The target is the HTH LytTR-type domain-containing protein of Listeria weihenstephanensis: MILLREEPQAKIPIYIHEQDTELRNNMVAYIENFIETEQLEMRVVLATGDPVDLLETVRKKNRPGICILDSTYKHFLELANAIKMDYPRGFIMYTASPLELEALRGKVTNYIMKYDYRKIASWLIECFQKSKKVKKYLAIADGSKFRYEALKDILYITAALEPRRLLLSSRNRHIEFYGRLKEIEPQLNDHFIKISRSVIVNQDYIKSVDASKGIINLTNGEQLNIPKSL

The starting nanobody, numbered sequentially along its chain: QVQLVESGGGLVQAGGSLRLSCAASGSTFGTIDMGWYRQAPGKQRELVAAINSNGRTNYADSVKGRFTISRDNAKNTVYLQMNSLKPGDTAVYYCNLFGMRGRQLLGYWGQGTQVTVSS

Predicted complex (target, then binder):
Amino acid sequence: MILLREEPQAKIPIYIHEQDTELRNNMVAYIENFIETEQLEMRVVLATGDPVDLLETVRKKNRPGICILDSTYKHFLELANAIKMDYPRGFIMYTASPLELEALRGKVTNYIMKYDYRKIASWLIECFQKSKKVKKYLAIADGSKFRYEALKDILYITAALEPRRLLLSSRNRHIEFYGRLKEIEPQLNDHFIKISRSVIVNQDYIKSVDASKGIINLTNGEQLNIPKSL
Amino acid sequence: QVQLVESGGGLVQAGGSLRLSCAASGSTFGTIDMGWYRQAPGKQRELVAAINSNGRTNYADSVKGRFTISRDNAKNTVYLQMNSLKPGDTAVYYCNLFGMRGRQLLGYWGQGTQVTVSS
Repeated sequence: MILLREEPQAKIPIYIHEQDTELRNNMVAYIENFIETEQLEMRVVLATGDPVDLLETVRKKNRPGICILDSTYKHFLELANAIKMDYPRGFIMYTASPLELEALRGKVTNYIMKYDYRKIASWLIECFQKSKKVKKYLAIADGSKFRYEALKDILYITAALEPRRLLLSSRNRHIEFYGRLKEIEPQLNDHFIKISRSVIVNQDYIKSVDASKGIINLTNGEQLNIPKSL
Repeated sequence: QVQLVESGGGLVQAGGSLRLSCAASGSTFGTIDMGWYRQAPGKQRELVAAINSNGRTNYADSVKGRFTISRDNAKNTVYLQMNSLKPGDTAVYYCNLFGMRGRQLLGYWGQGTQVTVSS
């Protein structure tokens, strides 16, 4: 039997930019000890004083993860924005010292003081819990082969006219395949909402909802009909 | 060296539209992204929208659905289409280019263009 769920995820990568070598080493030591003690599926992949090393490594791994960024670096916001555009599901936290607090007001709200390891640890736990819902692909049978559809590209999945068949609409194509909605639901993330017994929609692609007519308009121009209950 | 020249600002009534453009002259190896920031009187400069070389975008929550950023790679130009403008959108809008030369990350800024939205 081939599982539709992916194999267990690799450890969540942590990337650290901190210009001060002693602070960087102390932070890494704390985080690595915390991960081991709490048995978190995370790993410090990089800790560097060079923001180019950070950007290049995140891009080479090509994977959402956790970035801890030094707010004393003059281009920290631009660096964070560049990472976020390529990896919108990644987590970014800024570290600050007392001297930078006034400059940070109004720029970011998610910062932690560089010496506050307990808050850094609490934030890592939050990232771990949120990442459990990050799924990337739906695996579906396609004859004797398997097709992998990126969840971010799926607009909706609905029951087809024939029993035990589903219709999937993505940005690129429509796919009809064998299955039941309840069998694929565990592979979906929290962007997907079940709007009826026969329809699951990706909320990212909802343009508008006409509740009086039971119509959902999608960003690609398609419409979904919601059967009225009772 | 990179020079950024903004245009397209002005005065517009609430609900109206404006299109900003920013032309970059010169070149930087490894251009990471281009975009728009804005600064209202007495406030810090904030990101409005950015677009990278792969066409991925990032928008401030306050402008999502109303503003659209695009770029013309051949002209090295970025555009901001601003629809359904509100008085709160009043600010100086700055073009930004974030890039890399060798092992150094660089930020370049335009002079800014005023956008004023009247009620």

Every structure and every effect on binding here is a computed estimate, presumably reasonable but never measured.

What is the expected affinity change for a variant with Arg56Asn in CDR2 and Gln104Glu in CDR3? An increase. Arg56 rests against the target's Met85, whereas the shorter Asn56 hydrogen-bonds to neighbouring Asp86. Position 104 gives up a faint contact with target Val52, and framework Gln44 gains one with target Lys107. The hydrogen bond is a plausible cause, though neither replacement is tested alone. Both enter the running best.

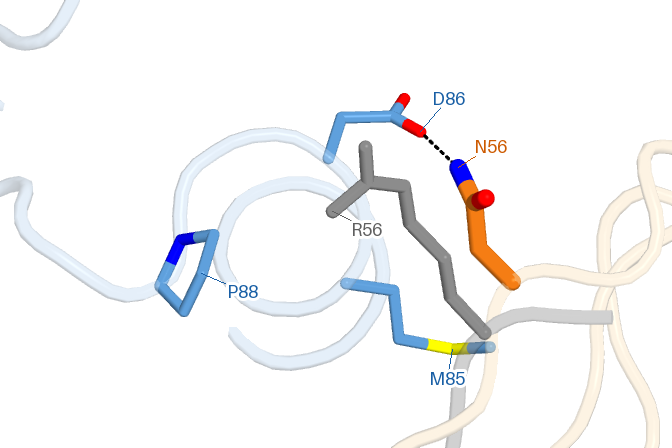
Arg56Asn, with the old side chain in gray, the new one in orange, and target Met85, Asp86 and Pro88 in blue. Each close-up shows one of several predicted models, with close polar atoms joined by dashes; the discussion ignores those that don't recur across predictions.

Can you tell me whether Phe98Gln with Gly107Phe, both in CDR3, binds better or worse than the running best? Far worse, by prediction. Phe98 lies against the target's His75, Glu78, Leu79 and Ala82, and polar glutamine only grazes that area. The new Phe107 reaches His75 and Glu78, but a ring there apparently cannot make up for the one lost at 98.

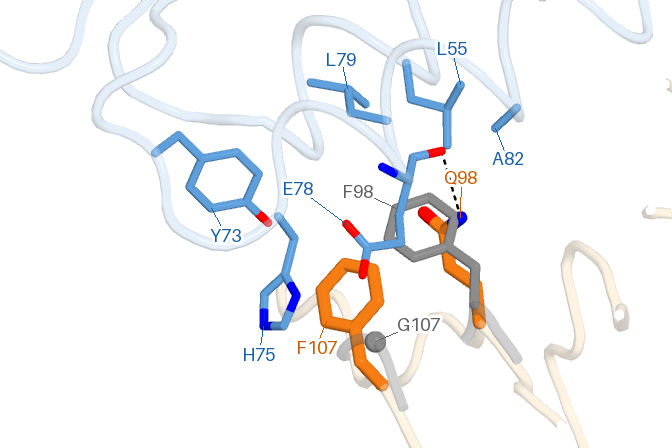
Phe98Gln and Gly107Phe among target residues including His75, Glu78, Leu79 and Ala82.

Is Leu106Val, in CDR3, harmful or helpful? Helpful to predicted binding. This replacement comes alone, so it earns the credit. Yet leucine and valine both merely brush the target's His75, and the contacts do not explain the gain. Perhaps valine, which branches close to the backbone, steadies the loop. Val106 is carried forward.

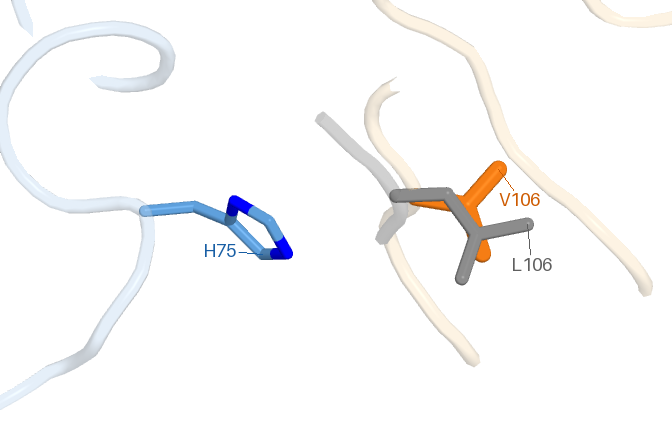
Leu106Val beside target His75.

Should the pairing of Asn56Arg in CDR2 and Arg103His in CDR3 be avoided? Yes, modelled binding drops. Arg103 forms salt bridges with the target's Asp50, Asp53 and Glu56. Histidine, shorter and mostly uncharged, keeps the contact with target Val52 but offers the acidic cluster only a hydrogen bond to Asp50. Restoring Arg56 also removes the hydrogen bond to target Asp86, so either loss could contribute.

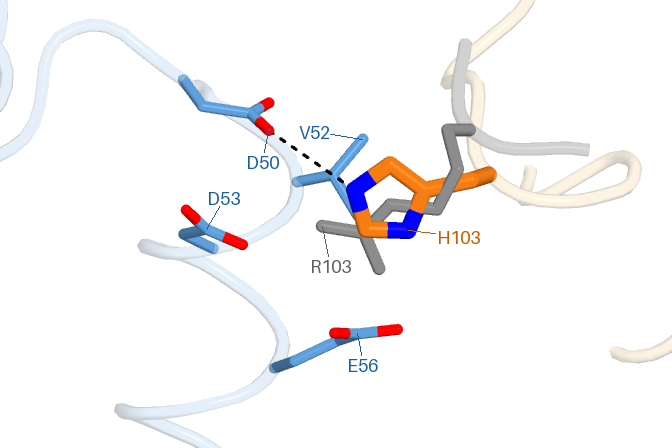
Arg103His with target Asp50, Val52, Asp53 and Glu56.

Does combining Ile51Ser in CDR2 with Gly107Asp in CDR3 improve binding, or is it a liability? Neither; the prediction is neutral. Binder position 51 hardly meets the target's Met85 with either side chain. Asp107 gains a hydrogen bond to target His75, but also brings its negative charge up against target Glu78. Attraction and repulsion may cancel, and the running best stays as it is.

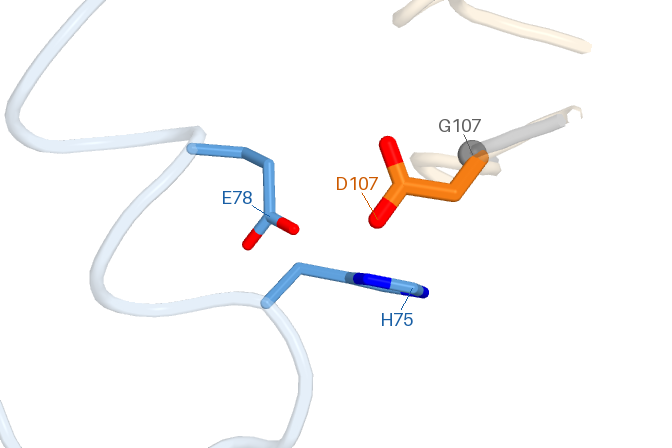
Gly107Asp next to target His75 and Glu78.

Frankly, is Asn58Val in CDR2 bad news for binding? No, the computed news is neutral. Asn58 hydrogen-bonds to the target's Asn81 and touches its Met85. Valine cannot make that bond, but it settles against target Asn81, Lys84 and Met85, while the binder's Tyr37 picks up a hydrogen bond to Asn81. This looks like an even trade, and the running best keeps Asn58.

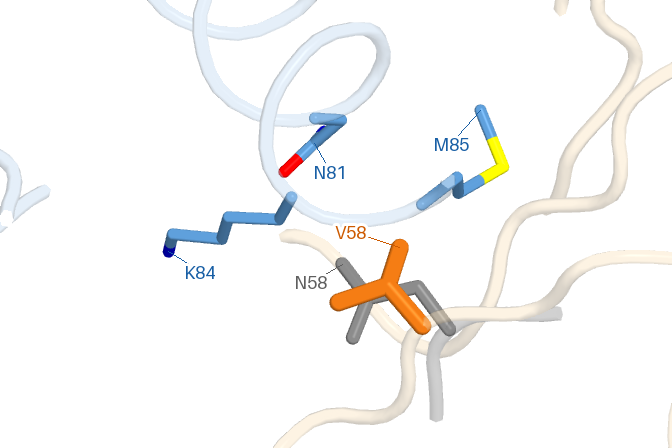
Asn58Val with target Asn81, Lys84 and Met85.

What change in affinity should we expect from Ala50His and Thr57Trp, both in CDR2? A decrease. Ala50 sits against the target's Met85, and histidine extends that contact to Asn81. Thr57 only skims Met85, while tryptophan reaches target Gln203 and Ile206. The hydrogen bond to Asn81 passes from the binder's Asn58 to its Tyr37. The added bulk may disturb the fit around Met85, so touching more of the target need not help.

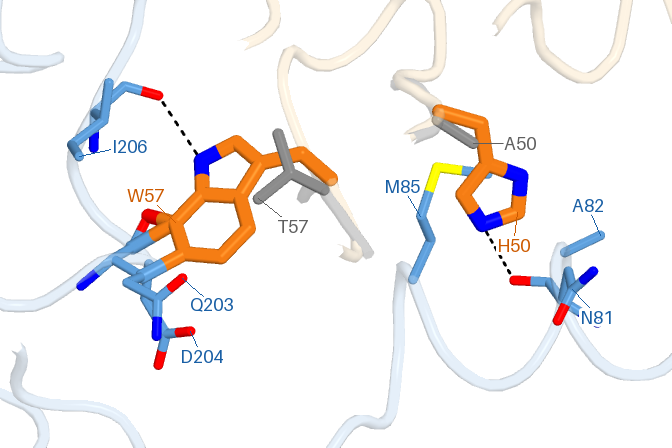
Ala50His and Thr57Trp, with the old binder laid onto the new pose, near target Asn81, Met85, Gln203 and Ile206.

Would you say Arg103Ser plus Gly107Asp, in CDR3, leaves binding better or worse than in the running best? Much worse, the prediction says. The variant cannot be placed reliably on the target, so there are no new contacts to read. Serine has neither the charge nor the reach to bridge to target Asp50, Asp53 and Glu56. Since Asp107 is tolerated in an earlier pairing, suspicion falls mainly on losing the arginine.

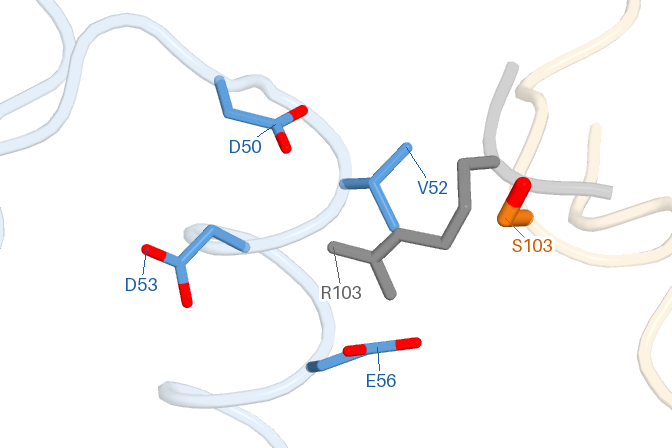
Arg103Ser with target Asp50, Val52, Asp53 and Glu56.

Is Ile32Asn in CDR1, together with Leu105Gln in CDR3, harmful or helpful? Neither, as modelled. Position 32 loses only glancing contacts with the target's Leu55, Arg59 and Ala82. Gln105 stays against target Pro51 and Val52, as leucine does, and adds hydrogen bonds to the Pro51 backbone and to target Tyr73. Elsewhere, binder Tyr37 and Ala50 gain contacts around target Asn81, while binder Asn58 leaves Met85. The new bonds may only repay the cost of taking polar groups out of water. Neither replacement is kept.

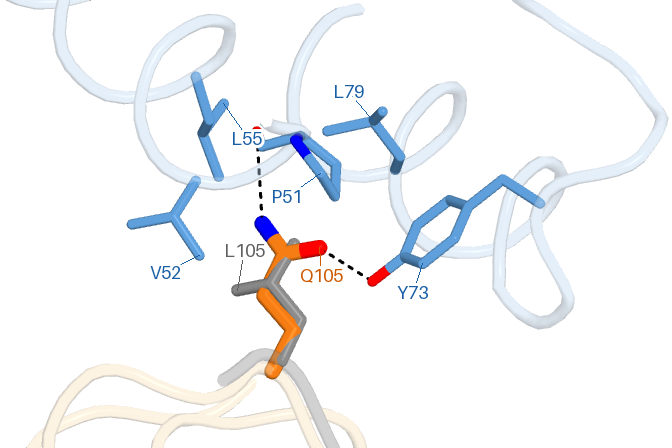
Leu105Gln amid target residues including Pro51, Val52 and Tyr73.

Should we steer clear of Asn56Arg in CDR2 combined with Met100Arg in CDR3? Yes, predicted binding falls. Arg56 makes a salt bridge and a backbone hydrogen bond with the target's Asp86, and Arg100 makes a salt bridge with its Glu56. In exchange, position 56 loses target Met85 and position 100 loses target Val52. Charge pairs compete with water, and these may be worth less than the nonpolar contacts they displace.

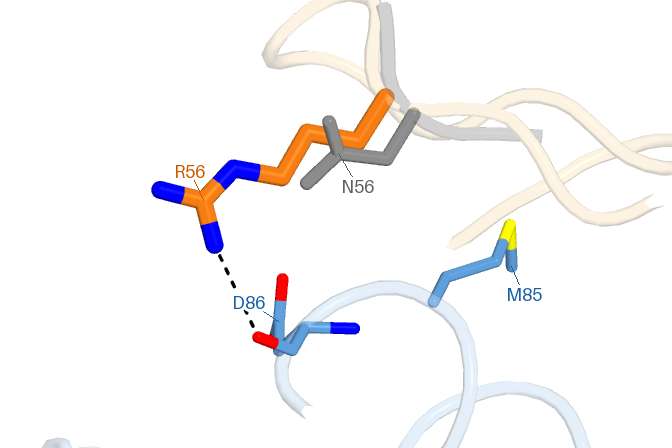
Asn56Arg beside target Met85 and Asp86.

Do Phe98Pro and Glu104Arg, both in CDR3, improve binding, or are they a liability? They are a severe predicted liability, and no trustworthy binding arrangement emerges. Proline removes the ring that covers target His75, Glu78, Leu79 and Ala82, and it constrains the backbone too. Glu104 scarcely reaches target Val52, which makes position 98 the likelier cause, although the charge reversal cannot be cleared.

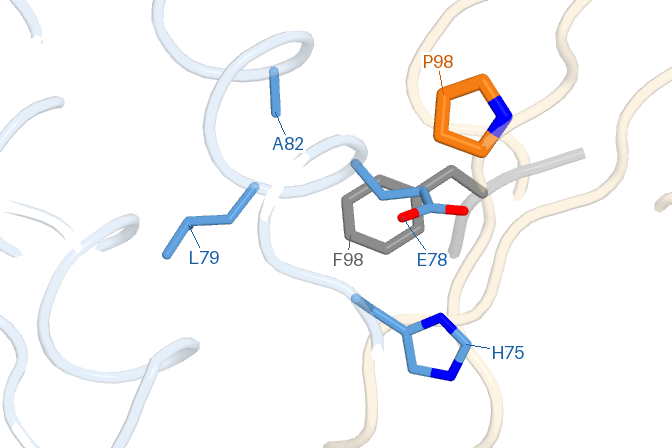
Phe98Pro with target His75, Glu78, Leu79 and Ala82.

Honestly, are Asn52Met in CDR2 and Phe98Leu in CDR3 bad news? Yes, computed binding suffers badly. Met52 loses asparagine's hydrogen bond to the target's Asp86 and its contact with Met85. Leu98 retains only Glu78 from the target patch under the ring. The binder shifts, gaining contacts that include a salt bridge from its Asp33 to target Arg59, while its Asn56 and Gln44 lose their partners. Being hydrophobic may not be enough at 98, though the loss at 52 could matter as much.

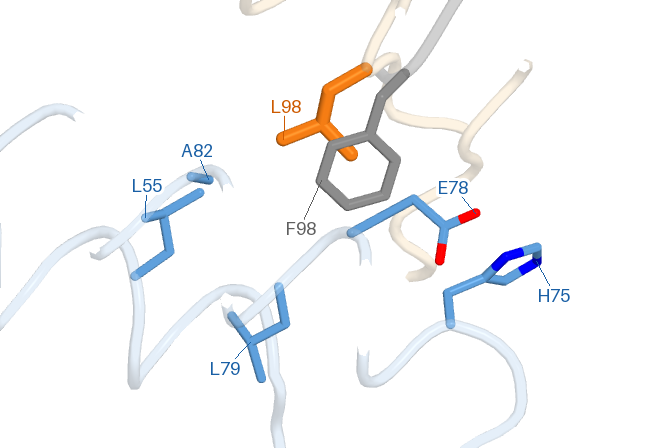
Phe98Leu with target Leu55, His75, Glu78, Leu79 and Ala82.

How is affinity expected to change with Asp33Phe in CDR1 and Gly102Asn in CDR3? It increases. Asp33 touches only the target's Met85, but phenylalanine spreads along that helix over Glu78, Asn81, Ala82 and Met85. The binder's Asn54 also gains a hydrogen bond to target Asp86. Position 102 has no lasting contact before or after, so the likelier explanation is a ring that covers the helix and removes a negative charge near target acids. Both replacements join the running best.

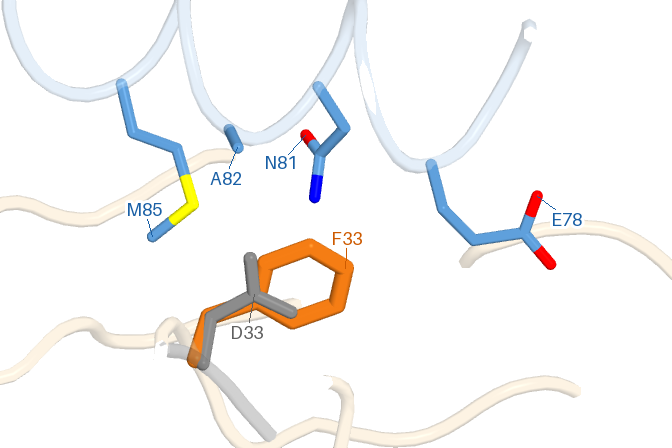
Asp33Phe with target Glu78, Asn81, Ala82 and Met85.

Tell me, do Ala50Phe and Asn54His in CDR2 leave binding better or worse than in this running best? Far worse, according to the prediction. Phe50 touches the target's Met85 just as alanine does, finding no new partner for all its size. His54 loses the hydrogen bond to target Asp86 and is left at its fringe. Crowding at 50, the missing bond, or both could be responsible.

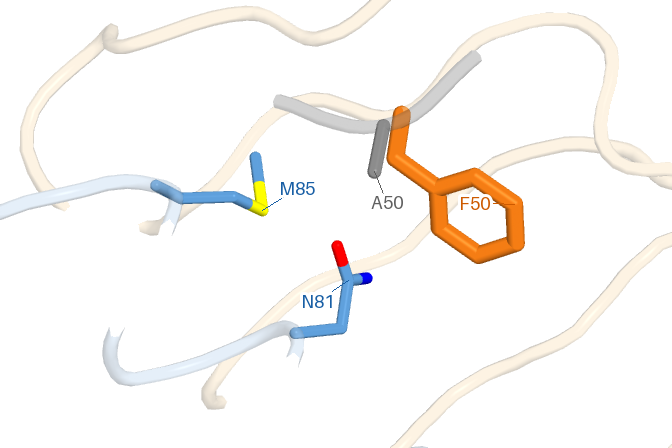
Ala50Phe near target Asn81 and Met85.

Is the CDR3 pair Phe98Lys and Arg103Lys harmful or helpful? Very harmful, as computed, and the binder finds no dependable position. Lys98 puts a flexible, charged chain in place of the ring lying on target His75 and Glu78. Lys103 keeps the positive charge but lacks arginine's broad guanidinium group, which suits the cluster of target Asp50, Asp53 and Glu56. With both changed, we cannot say whether lysine alone would serve at 103.

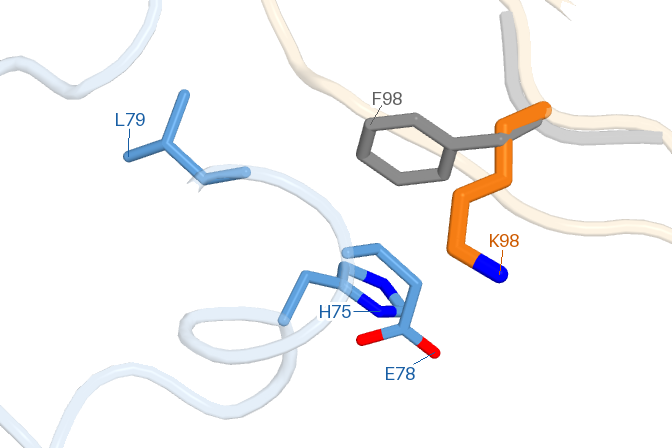
Phe98Lys, with the variant laid onto the earlier design's pose, near target His75, Glu78 and Leu79.

Should Met100Val with Gly107Ala, both in CDR3, be avoided? Not necessarily; predicted binding is about equal. The shorter Val100 no longer holds contact with the target's Val52, and Ala107, like glycine, only brushes target His75. The methionine's contact seems dispensable, perhaps because binder Arg103 and Leu105 also cover Val52. The variant is not adopted.

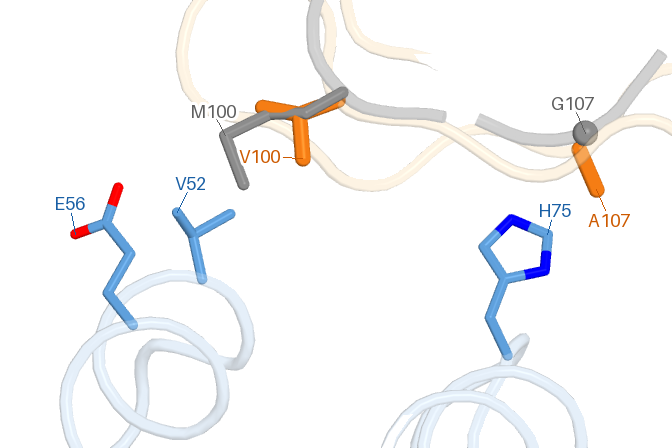
Met100Val and Gly107Ala with target Val52, Glu56 and His75.

The best design overall carries Asp33Phe, Arg56Asn, Gly102Asn, Gln104Glu and Leu106Val. Its interface is modelled with confidence, and it is predicted to bind far better than the starting nanobody.

Its sequence is: QVQLVESGGGLVQAGGSLRLSCAASGSTFGTIFMGWYRQAPGKQRELVAAINSNGNTNYADSVKGRFTISRDNAKNTVYLQMNSLKPGDTAVYYCNLFGMRNRELVGYWGQGTQVTVSS

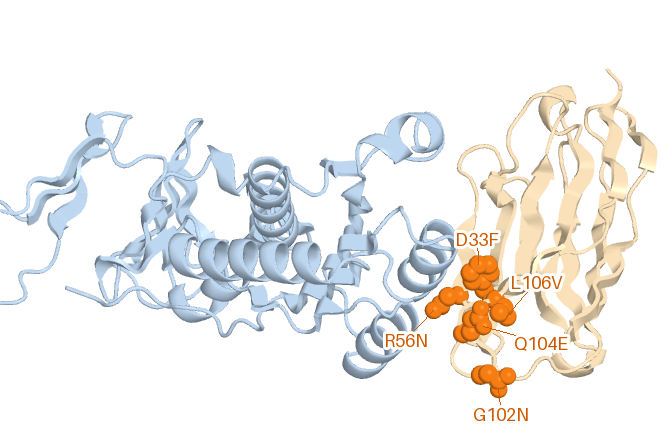
The whole final complex, with the target in pale blue, the binder in pale orange, and side chains that differ from the start as orange spheres.

So what does this target want from a binder? The predictions favor aromatic rings against its surface from His75 to Met85, with binder Phe98 on His75 and Glu78, and binder Phe33 across Glu78, Asn81, Ala82 and Met85. They favor arginine at 103, facing the target's Asp50, Asp53 and Glu56, with binder Leu105 on target Pro51, Val52 and Tyr73. In CDR2 they favor compact, neutral side chains: asparagines at 52, 54 and 56 to hydrogen-bond with target Asp86, and a small Ala50 against target Met85. Valine is preferred to leucine at 106, for reasons the contacts leave open, while positions 58, 100, 105 and 107 appear to allow some variety.

The same predictions argue against replacing Phe98 or Arg103, enlarging Ala50, or giving up the asparagines around target Asp86, though each warning rests on paired replacements. They also suggest that an extra hydrogen bond or salt bridge is worth having only when it outweighs the contacts surrendered to make it.